The target was a Nif11 domain-containing protein from Lentisphaerota, possibly a single domain of it.

Target sequence: MSAEIARAFCVRMMTDEDFRAALAGVRETAEIDKIMADEKYSFTKDDLNKVVGEVVGHKLEEGELEKLVCGFYEEQMASGNPDACKVVVEWIRNLK

Starting antibody Fv, numbered sequentially within VH and within VL: VH: EVQLQESGAELMKPGASVKISCKATGYTYRFYAVEWIKQRPGHSLEWIGEIYLYFGTIYYNEKVKGKVTFTADASSNTAYMQLSSLTSEDSAVYYCARTFMVIDYWGQGTTLTVSS VL: DIELTQSPATLSVTPGDSVSLSCRASQSIKNRLHWYQQKSHESPRLLIKYASKLESGIPSRFSGSGSGTDFTLSINSVETEDFGVYFCQQKRNNLVTFGGGTKLDIK

Modelled complex:
Amino acid sequence: MSAEIARAFCVRMMTDEDFRAALAGVRETAEIDKIMADEKYSFTKDDLNKVVGEVVGHKLEEGELEKLVCGFYEEQMASGNPDACKVVVEWIRNLK
Amino acid sequence: EVQLQESGAELMKPGASVKISCKATGYTYRFYAVEWIKQRPGHSLEWIGEIYLYFGTIYYNEKVKGKVTFTADASSNTAYMQLSSLTSEDSAVYYCARTFMVIDYWGQGTTLTVSS
Amino acid sequence: DIELTQSPATLSVTPGDSVSLSCRASQSIKNRLHWYQQKSHESPRLLIKYASKLESGIPSRFSGSGSGTDFTLSINSVETEDFGVYFCQQKRNNLVTFGGGTKLDIK
């Protein structure tokens, strides 16, 4: 149930540029928590690690999830915003 | 470098089914979709749909529901598109293409000819 | 659904001319418009992403501009290898749309 919600979140991150921009455009992680609640994305860090680990074909190492998430912001970082994924990465680190 | 290799040209009769493959090589990152795109002679590109190979998520263009089925074999990095109940309107070149946020690599195209 | 309208349908030019191709979206797509070139008997290839970002390996005579609904692909000093069909493309709400294409022909 929550693992399926985490899978839906991963697909949303891959497919929805507006959603990615909304997550990266906030100032602090509490604003991301509100976006997740409004979108009904309720899952744990373990759910997310499991789903992503299945896709990449191995158990995720420390810091690997954060690097993968920043991959979605590669163009913004290359275009003069090196901190484009900063708040999203902080949110992932604090995810329970 | 990423390369997409499609299966070879097909000559089919009306009413038959065909399965076209698209194998990706030269890339190990798994967060991408395979797009399927139709181009009839003298026409623009028509998006058929996409499959997120490793997630298994599929989106079809609503106009082709019931005609097209996507499948994938993640272990071989191969996506498949099956077209059913073929008619002459299905005669076209079919491209697969890869998307990681932007469609950046295209297969060589598979020519499908449906004639009686 | 978002529609993309390209104009003109055909543009006849002499090598060395500079040209602009138009793509108009039926509603705002911000900067999420991409341009592709398709030469005769070839697959499309990506030229410009996000309205104005030149793809690696594409000659600098190509440039893109616009945002919202109106986008332009410009070719400064057309070369003989540039003749072919140009498509604009967008993706929103899990739906991909291509424009009808602009054919760039030799005069």

All structures and effects on binding described here came from computation rather than measurement.

The first mutant, VL Asn94→Tyr, replaced a CDR-L3 residue that hydrogen-bonded to target Thr15. It was predicted to impair binding, and the starting design remained the baseline. The mutant could not be placed reliably on the target, so its contacts were unknown. A bulky ring may have been a poor substitute for the small polar amide.

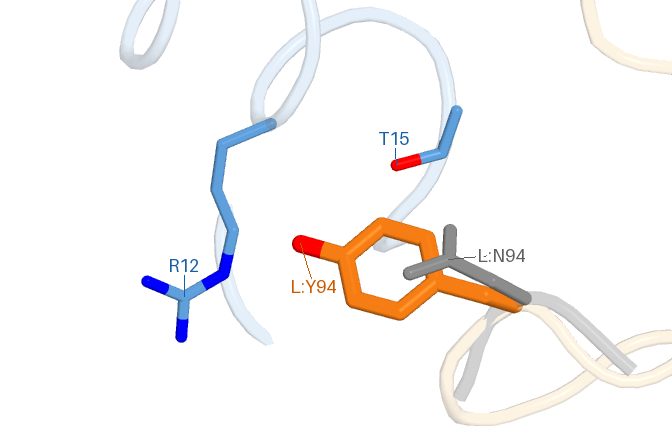
VL Asn94→Tyr with target Arg12 and Thr15, showing the old side chain in gray, the new one in orange and the target's residues in blue. In every panel, a dashed line is a polar contact in that particular model; the discussion ignores those that don't recur across predictions.

VL Arg92→Ile, also in CDR-L3, removed a salt bridge with target Asp18. Computed binding stayed about level, and the substitution was not kept. The isoleucine only grazed target Glu17, while VH Phe31 picked up target Val52 and VH Tyr54 met target Glu54 and Val55. Either the salt bridge contributed little or the new packing made up for it.

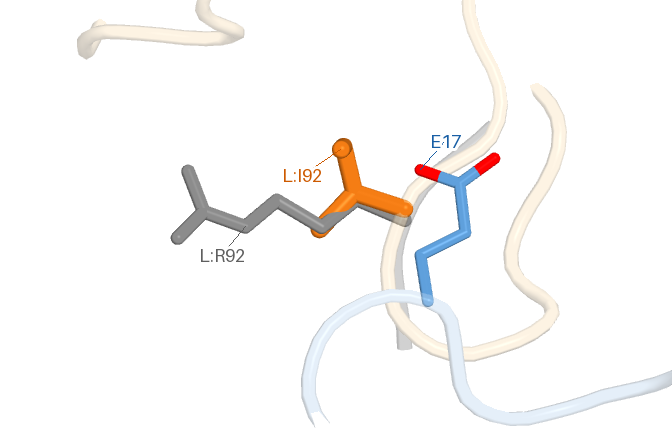
VL Arg92→Ile with target Glu17, the old binder overlaid on the new pose.

In CDR-H2, VH Thr57→Glu changed a residue resting against target Val11. This mutant came out ahead in the prediction and became the baseline. The glutamate still lay against Val11, and VH Phe100 gained a contact with target Gly71. No new salt bridge appeared, so a small shift in the overall fit was a likelier explanation than the added charge.

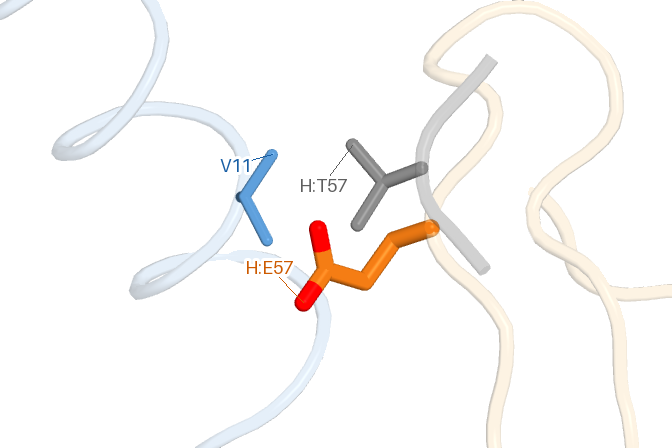
VH Thr57→Glu beside target Val11.

VH Met101→Leu altered a CDR-H3 side chain that touched target Arg20 and Phe72. The prediction was essentially unchanged, and the baseline kept its methionine. Leucine held on to Phe72 but not Arg20, which suggested that hydrophobic contact with the aromatic ring was the more useful part of this position's role.

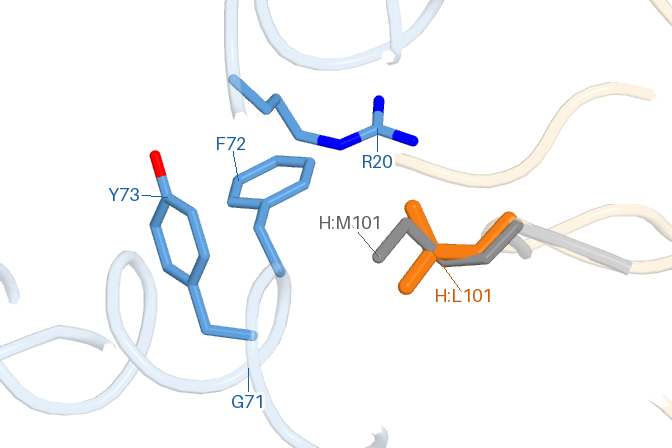
VH Met101→Leu with target Arg20, Gly71, Phe72 and Tyr73.

VH Phe55→Asp replaced a CDR-H2 ring that lay across target Arg7, Val11, Met14 and Val55. Computed binding fell sharply, and the mutant was dropped. No dependable model of the complex emerged. Aspartate was much shorter than the ring, and burying its charge against a largely nonpolar helical surface would probably have been costly, even with Arg7 nearby.

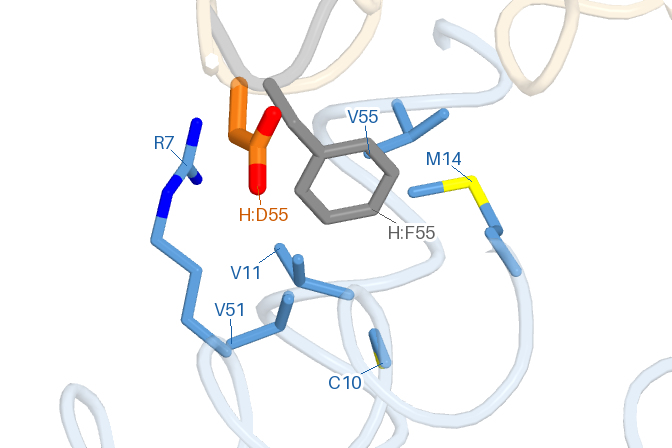
VH Phe55→Asp overlaid on the earlier design's pose, with target Arg7, Cys10, Val11, Met14, Val51 and Val55.

The framework substitution VL Lys49→Glu reversed the charge of a residue that had no consistent target contact in the baseline, although it had paired with target Glu75 in the starting model. The mutant came out behind in the prediction and was set aside. The new carboxylate sat close to Glu75, so repulsion between like charges was the likely cause.

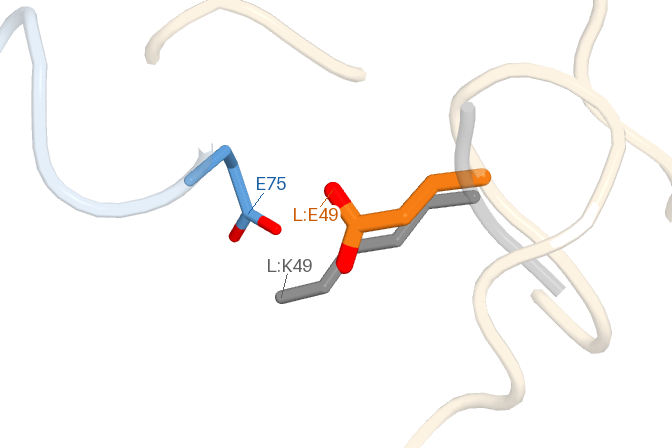
VL Lys49→Glu near target Glu75.

One mutant combined VH Arg30→Gly/VH Met101→Leu/VL Lys53→Arg. In CDR-H1, VH Arg30 had leaned on target Val55 and hydrogen-bonded to its backbone. VH Met101 had touched target Arg20 and Phe72, and VL Lys53 in CDR-L2 had just reached target Ala78. The combination was predicted to improve binding, and all three substitutions entered the baseline. The glycine made faint contact with target Met14 and Val55, the leucine stayed on Phe72, and the new arginine brushed target Glu75 and Ala78. Leucine had been neutral alone, which pointed toward the other substitutions or a joint effect, but neither could be credited individually.

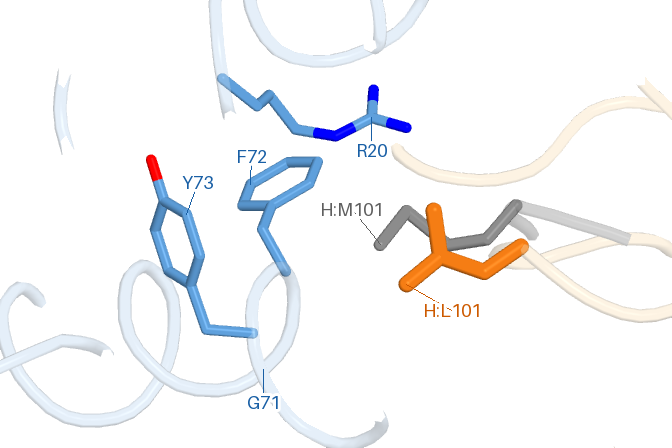
The VH Met101→Leu substitution of this mutant, with target Arg20, Gly71, Phe72 and Tyr73.

VL Leu95→Thr changed a CDR-L3 residue that made no lasting contact with the target. It had no appreciable effect on computed binding and was not carried forward. Threonine also stayed clear of the target, consistent with a position outside the interface.

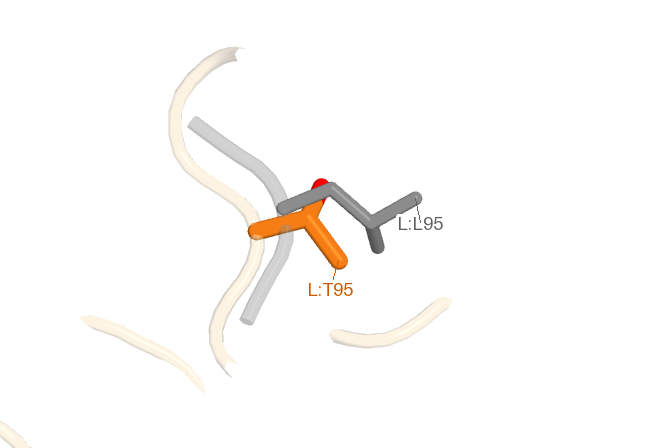
VL Leu95→Thr, with no target residue near enough to be drawn.

VL Arg53→His replaced the arginine that was in light contact with target Glu75 and Ala78. The mutant came out even in the prediction, so arginine stayed. Histidine settled against Ala78 and hydrogen-bonded to its backbone. Nearby, VL Asn31 formed a hydrogen bond with target Ser79, VL Arg32 a salt bridge with Glu75, and VL Tyr50 a contact with target Glu74. This edge of the interface apparently allowed alternative arrangements of similar value.

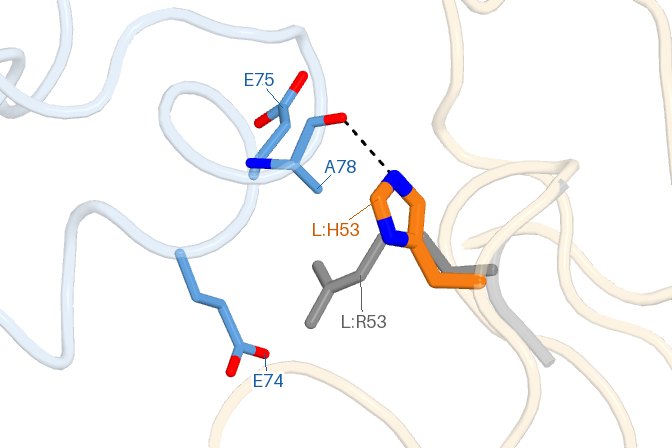
VL Arg53→His with target Glu74, Glu75 and Ala78.

In CDR-H1, VH Tyr29→Asn exchanged a ring that only skimmed target Val55. Computed binding went up, and the asparagine joined the baseline. It made slight contacts with target Val55, Val56 and Leu68, while VL Asn93 gained a hydrogen bond from its backbone to target Glu17. Such light contacts hardly explained the gain, though the smaller residue may have let the antibody seat itself better.

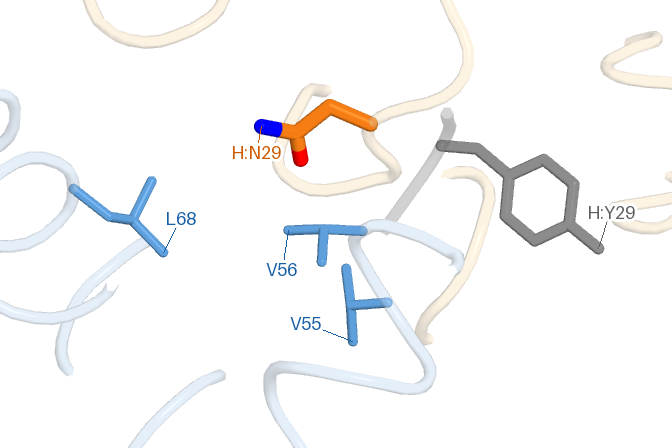
VH Tyr29→Asn with target Val55, Val56 and Leu68, the old binder overlaid on the new pose.

VH Phe55→Pro removed the ring that now covered target Arg7, Cys10, Val11, Met14 and Val55. The mutant came out far behind in the prediction and was discarded. Proline reached only Val11. The backbone hydrogen bond between VH Gly30 and target Val55 disappeared, as did the contacts of VH Glu57 with Val11 and VL Asn93 with target Glu17. VH Tyr54 engaged Arg7 and VL Arg53 met target Glu74, evidently without compensating. Lost hydrophobic coverage was the probable cause, perhaps compounded by proline's constraint on the loop.

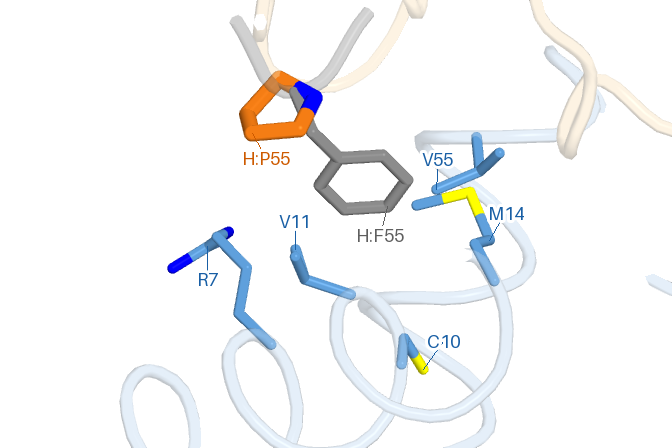
VH Phe55→Pro with target Arg7, Cys10, Val11, Met14 and Val55.

VH Leu101→Trp enlarged the side chain that sat on target Phe72. It was predicted to impair binding, and leucine was retained. Tryptophan touched target Met14 and Arg20 as well as Phe72, VH Tyr52 hydrogen-bonded to the Met14 backbone, and VH Tyr59 reached target Thr15. However, VH Phe100 lost target Gly71, and VL Asn93 lost its bond to target Glu17. The large, rigid ring may have won its extra contacts by pushing other parts of the antibody out of place.

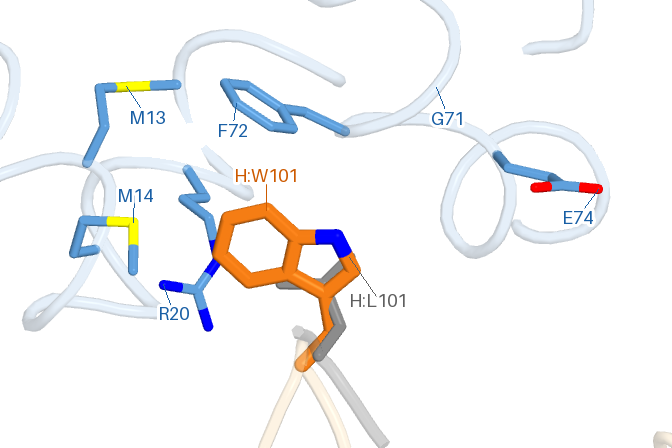
VH Leu101→Trp with target Met13, Met14, Arg20, Gly71, Phe72 and Glu74.

VH Phe55→His put a different ring in place of the one spanning target Arg7, Cys10, Val11, Met14 and Val55. Computed binding dropped steeply, leaving the baseline as it was. The model gave no trustworthy placement for this mutant. Histidine was aromatic but smaller and more polar, so together with aspartate and proline it suggested that the patch needed a large hydrophobic surface.

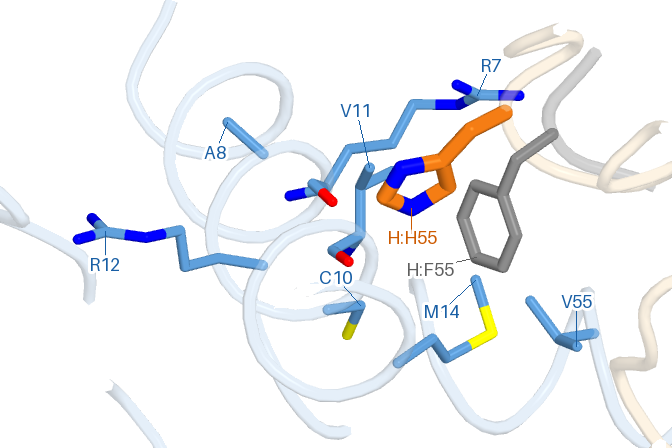
VH Phe55→His overlaid on the earlier design's pose, with target Arg7, Ala8, Cys10, Val11, Arg12, Met14 and Val55.

VH Glu57→Val revisited the residue lying against target Val11. This substitution was predicted to improve binding and was adopted. Valine itself made only marginal contact with Val11. Elsewhere, VH Phe31 gained target Cys10, VH Leu101 reached target Arg20, and VL Asn31 hydrogen-bonded to the backbone of target Glu75, while VL Asn94 lost its bond to the backbone of target Thr15. Since both a charged and a nonpolar residue had brought gains here, the effect was probably indirect, and the local contacts did not account for it.

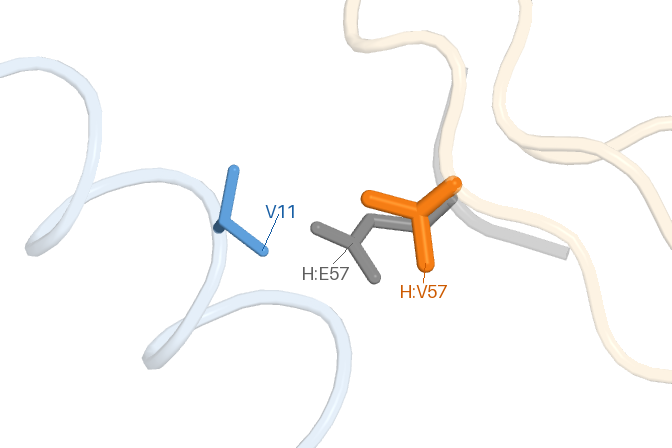
VH Glu57→Val beside target Val11.

VH Leu101→Met restored the original residue where leucine touched target Arg20 and Phe72. Computed binding held steady, and the baseline kept leucine. Methionine retained both contacts and added target Met14, while VH Phe100 reached target Leu68. As before, these medium-sized hydrophobic side chains seemed interchangeable.

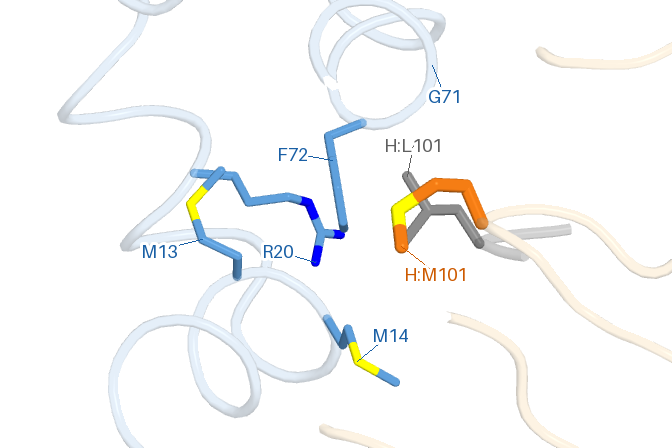
VH Leu101→Met with target Met13, Met14, Arg20, Gly71 and Phe72.

Another mutant combined VH Val34→Ile/VL Arg32→Ile/VL Arg53→Lys. VH Val34 in CDR-H1 had made no regular target contact. VL Arg32 in CDR-L1 had touched target Glu17 and formed a salt bridge with target Glu75, while VL Arg53 had touched target Ala78 and paired with target Glu74. The combination came out behind in the prediction, and none of it was kept. VH Ile34 stayed off the target, VL Ile32 retained only Glu17, and VL Lys53 merely brushed target Glu75, Ala78 and Ser79. VL Lys49 switched from Glu74 to Glu75, and VL Asn31 lost its hydrogen bond, although VH Phe55 and Val57 gained contacts with target Arg7 and Val11, respectively. Weaker charge pairing with the glutamates was a plausible cause, but no single substitution could be blamed.

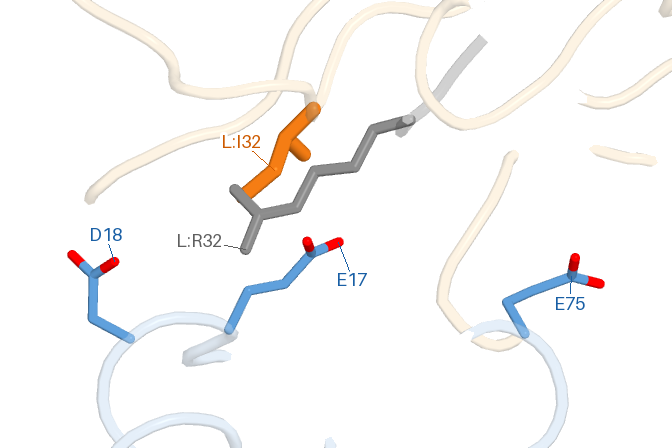
The VL Arg32→Ile substitution of this mutant, with target Glu17, Asp18 and Glu75.

In CDR-H3, VH Phe100→Met replaced a ring lying against target Gly71 and Phe72. Predicted binding was much the same, and phenylalanine stayed. Methionine found no stable contact with the target, VH Leu101 lost target Arg20, and VH Val57 moved against target Val11. The ring's contacts therefore appeared to be dispensable.

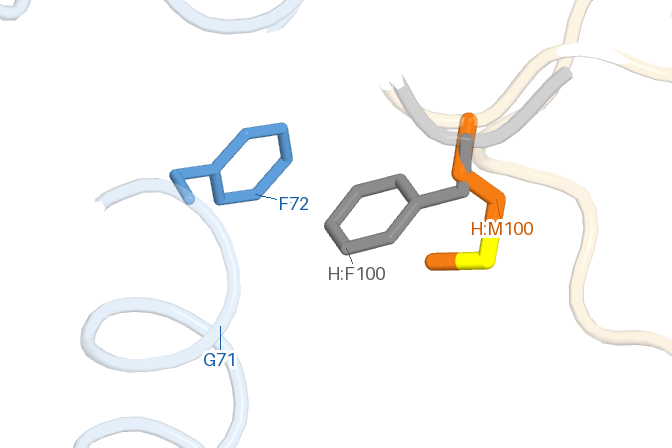
VH Phe100→Met with target Gly71 and Phe72.

The best design overall carried VH Tyr29→Asn/Arg30→Gly/Thr57→Val/Met101→Leu and VL Lys53→Arg. It came out far ahead of the starting design in the prediction, with a confidently modelled interface.

Final sequence: VH: EVQLQESGAELMKPGASVKISCKATGYTNGFYAVEWIKQRPGHSLEWIGEIYLYFGVIYYNEKVKGKVTFTADASSNTAYMQLSSLTSEDSAVYYCARTFLVIDYWGQGTTLTVSS VL: DIELTQSPATLSVTPGDSVSLSCRASQSIKNRLHWYQQKSHESPRLLIKYASRLESGIPSRFSGSGSGTDFTLSINSVETEDFGVYFCQQKRNNLVTFGGGTKLDIK

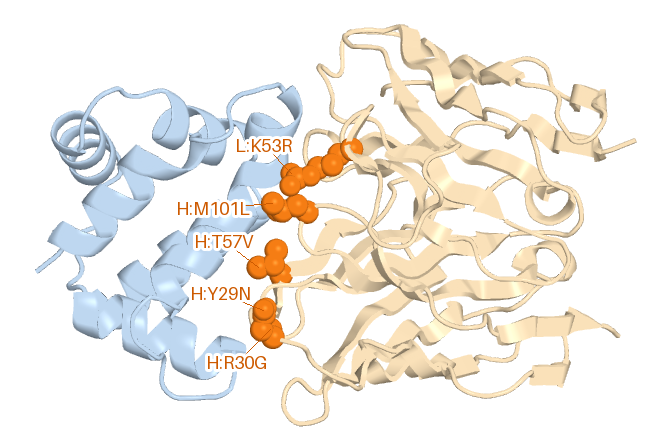
The whole final complex, with the target in pale blue, the binder in pale orange and the side chains that differ from the start as orange spheres.

The predictions favored a binder that covered the target's hydrophobic helical surface with VH and met the adjoining acidic residues with VL. The clearest requirement was a large hydrophobic ring at VH 55, where phenylalanine spanned target Arg7, Cys10, Val11, Met14 and Val55. VH Phe31 extended that coverage over target Cys10, Met14, Val52, Val55, Val56, Leu68 and Phe72, and VH Tyr52 lay against target Met14 and Thr15, although neither was varied. At VH 101, leucine or methionine suited target Phe72.

Around this core, the favored design had small residues at VH 29 and 30, with the glycine backbone hydrogen-bonded to target Val55, and valine at VH 57. On the acidic side, it kept positive charges at VL 32, 49 and 53 facing target Glu74 and Glu75, with VL Tyr50 against the same helix. Histidine was tolerated at VL 53, as were the substitutions tried at VL 92, VL 95 and VH 100.

The predictions argued against smaller or polar residues at VH 55, tryptophan at VH 101, tyrosine at VL 94 and a negative charge at VL 49. They also gave no reason to pursue extra contacts for their own sake, since several mutants added contacts without improving computed binding.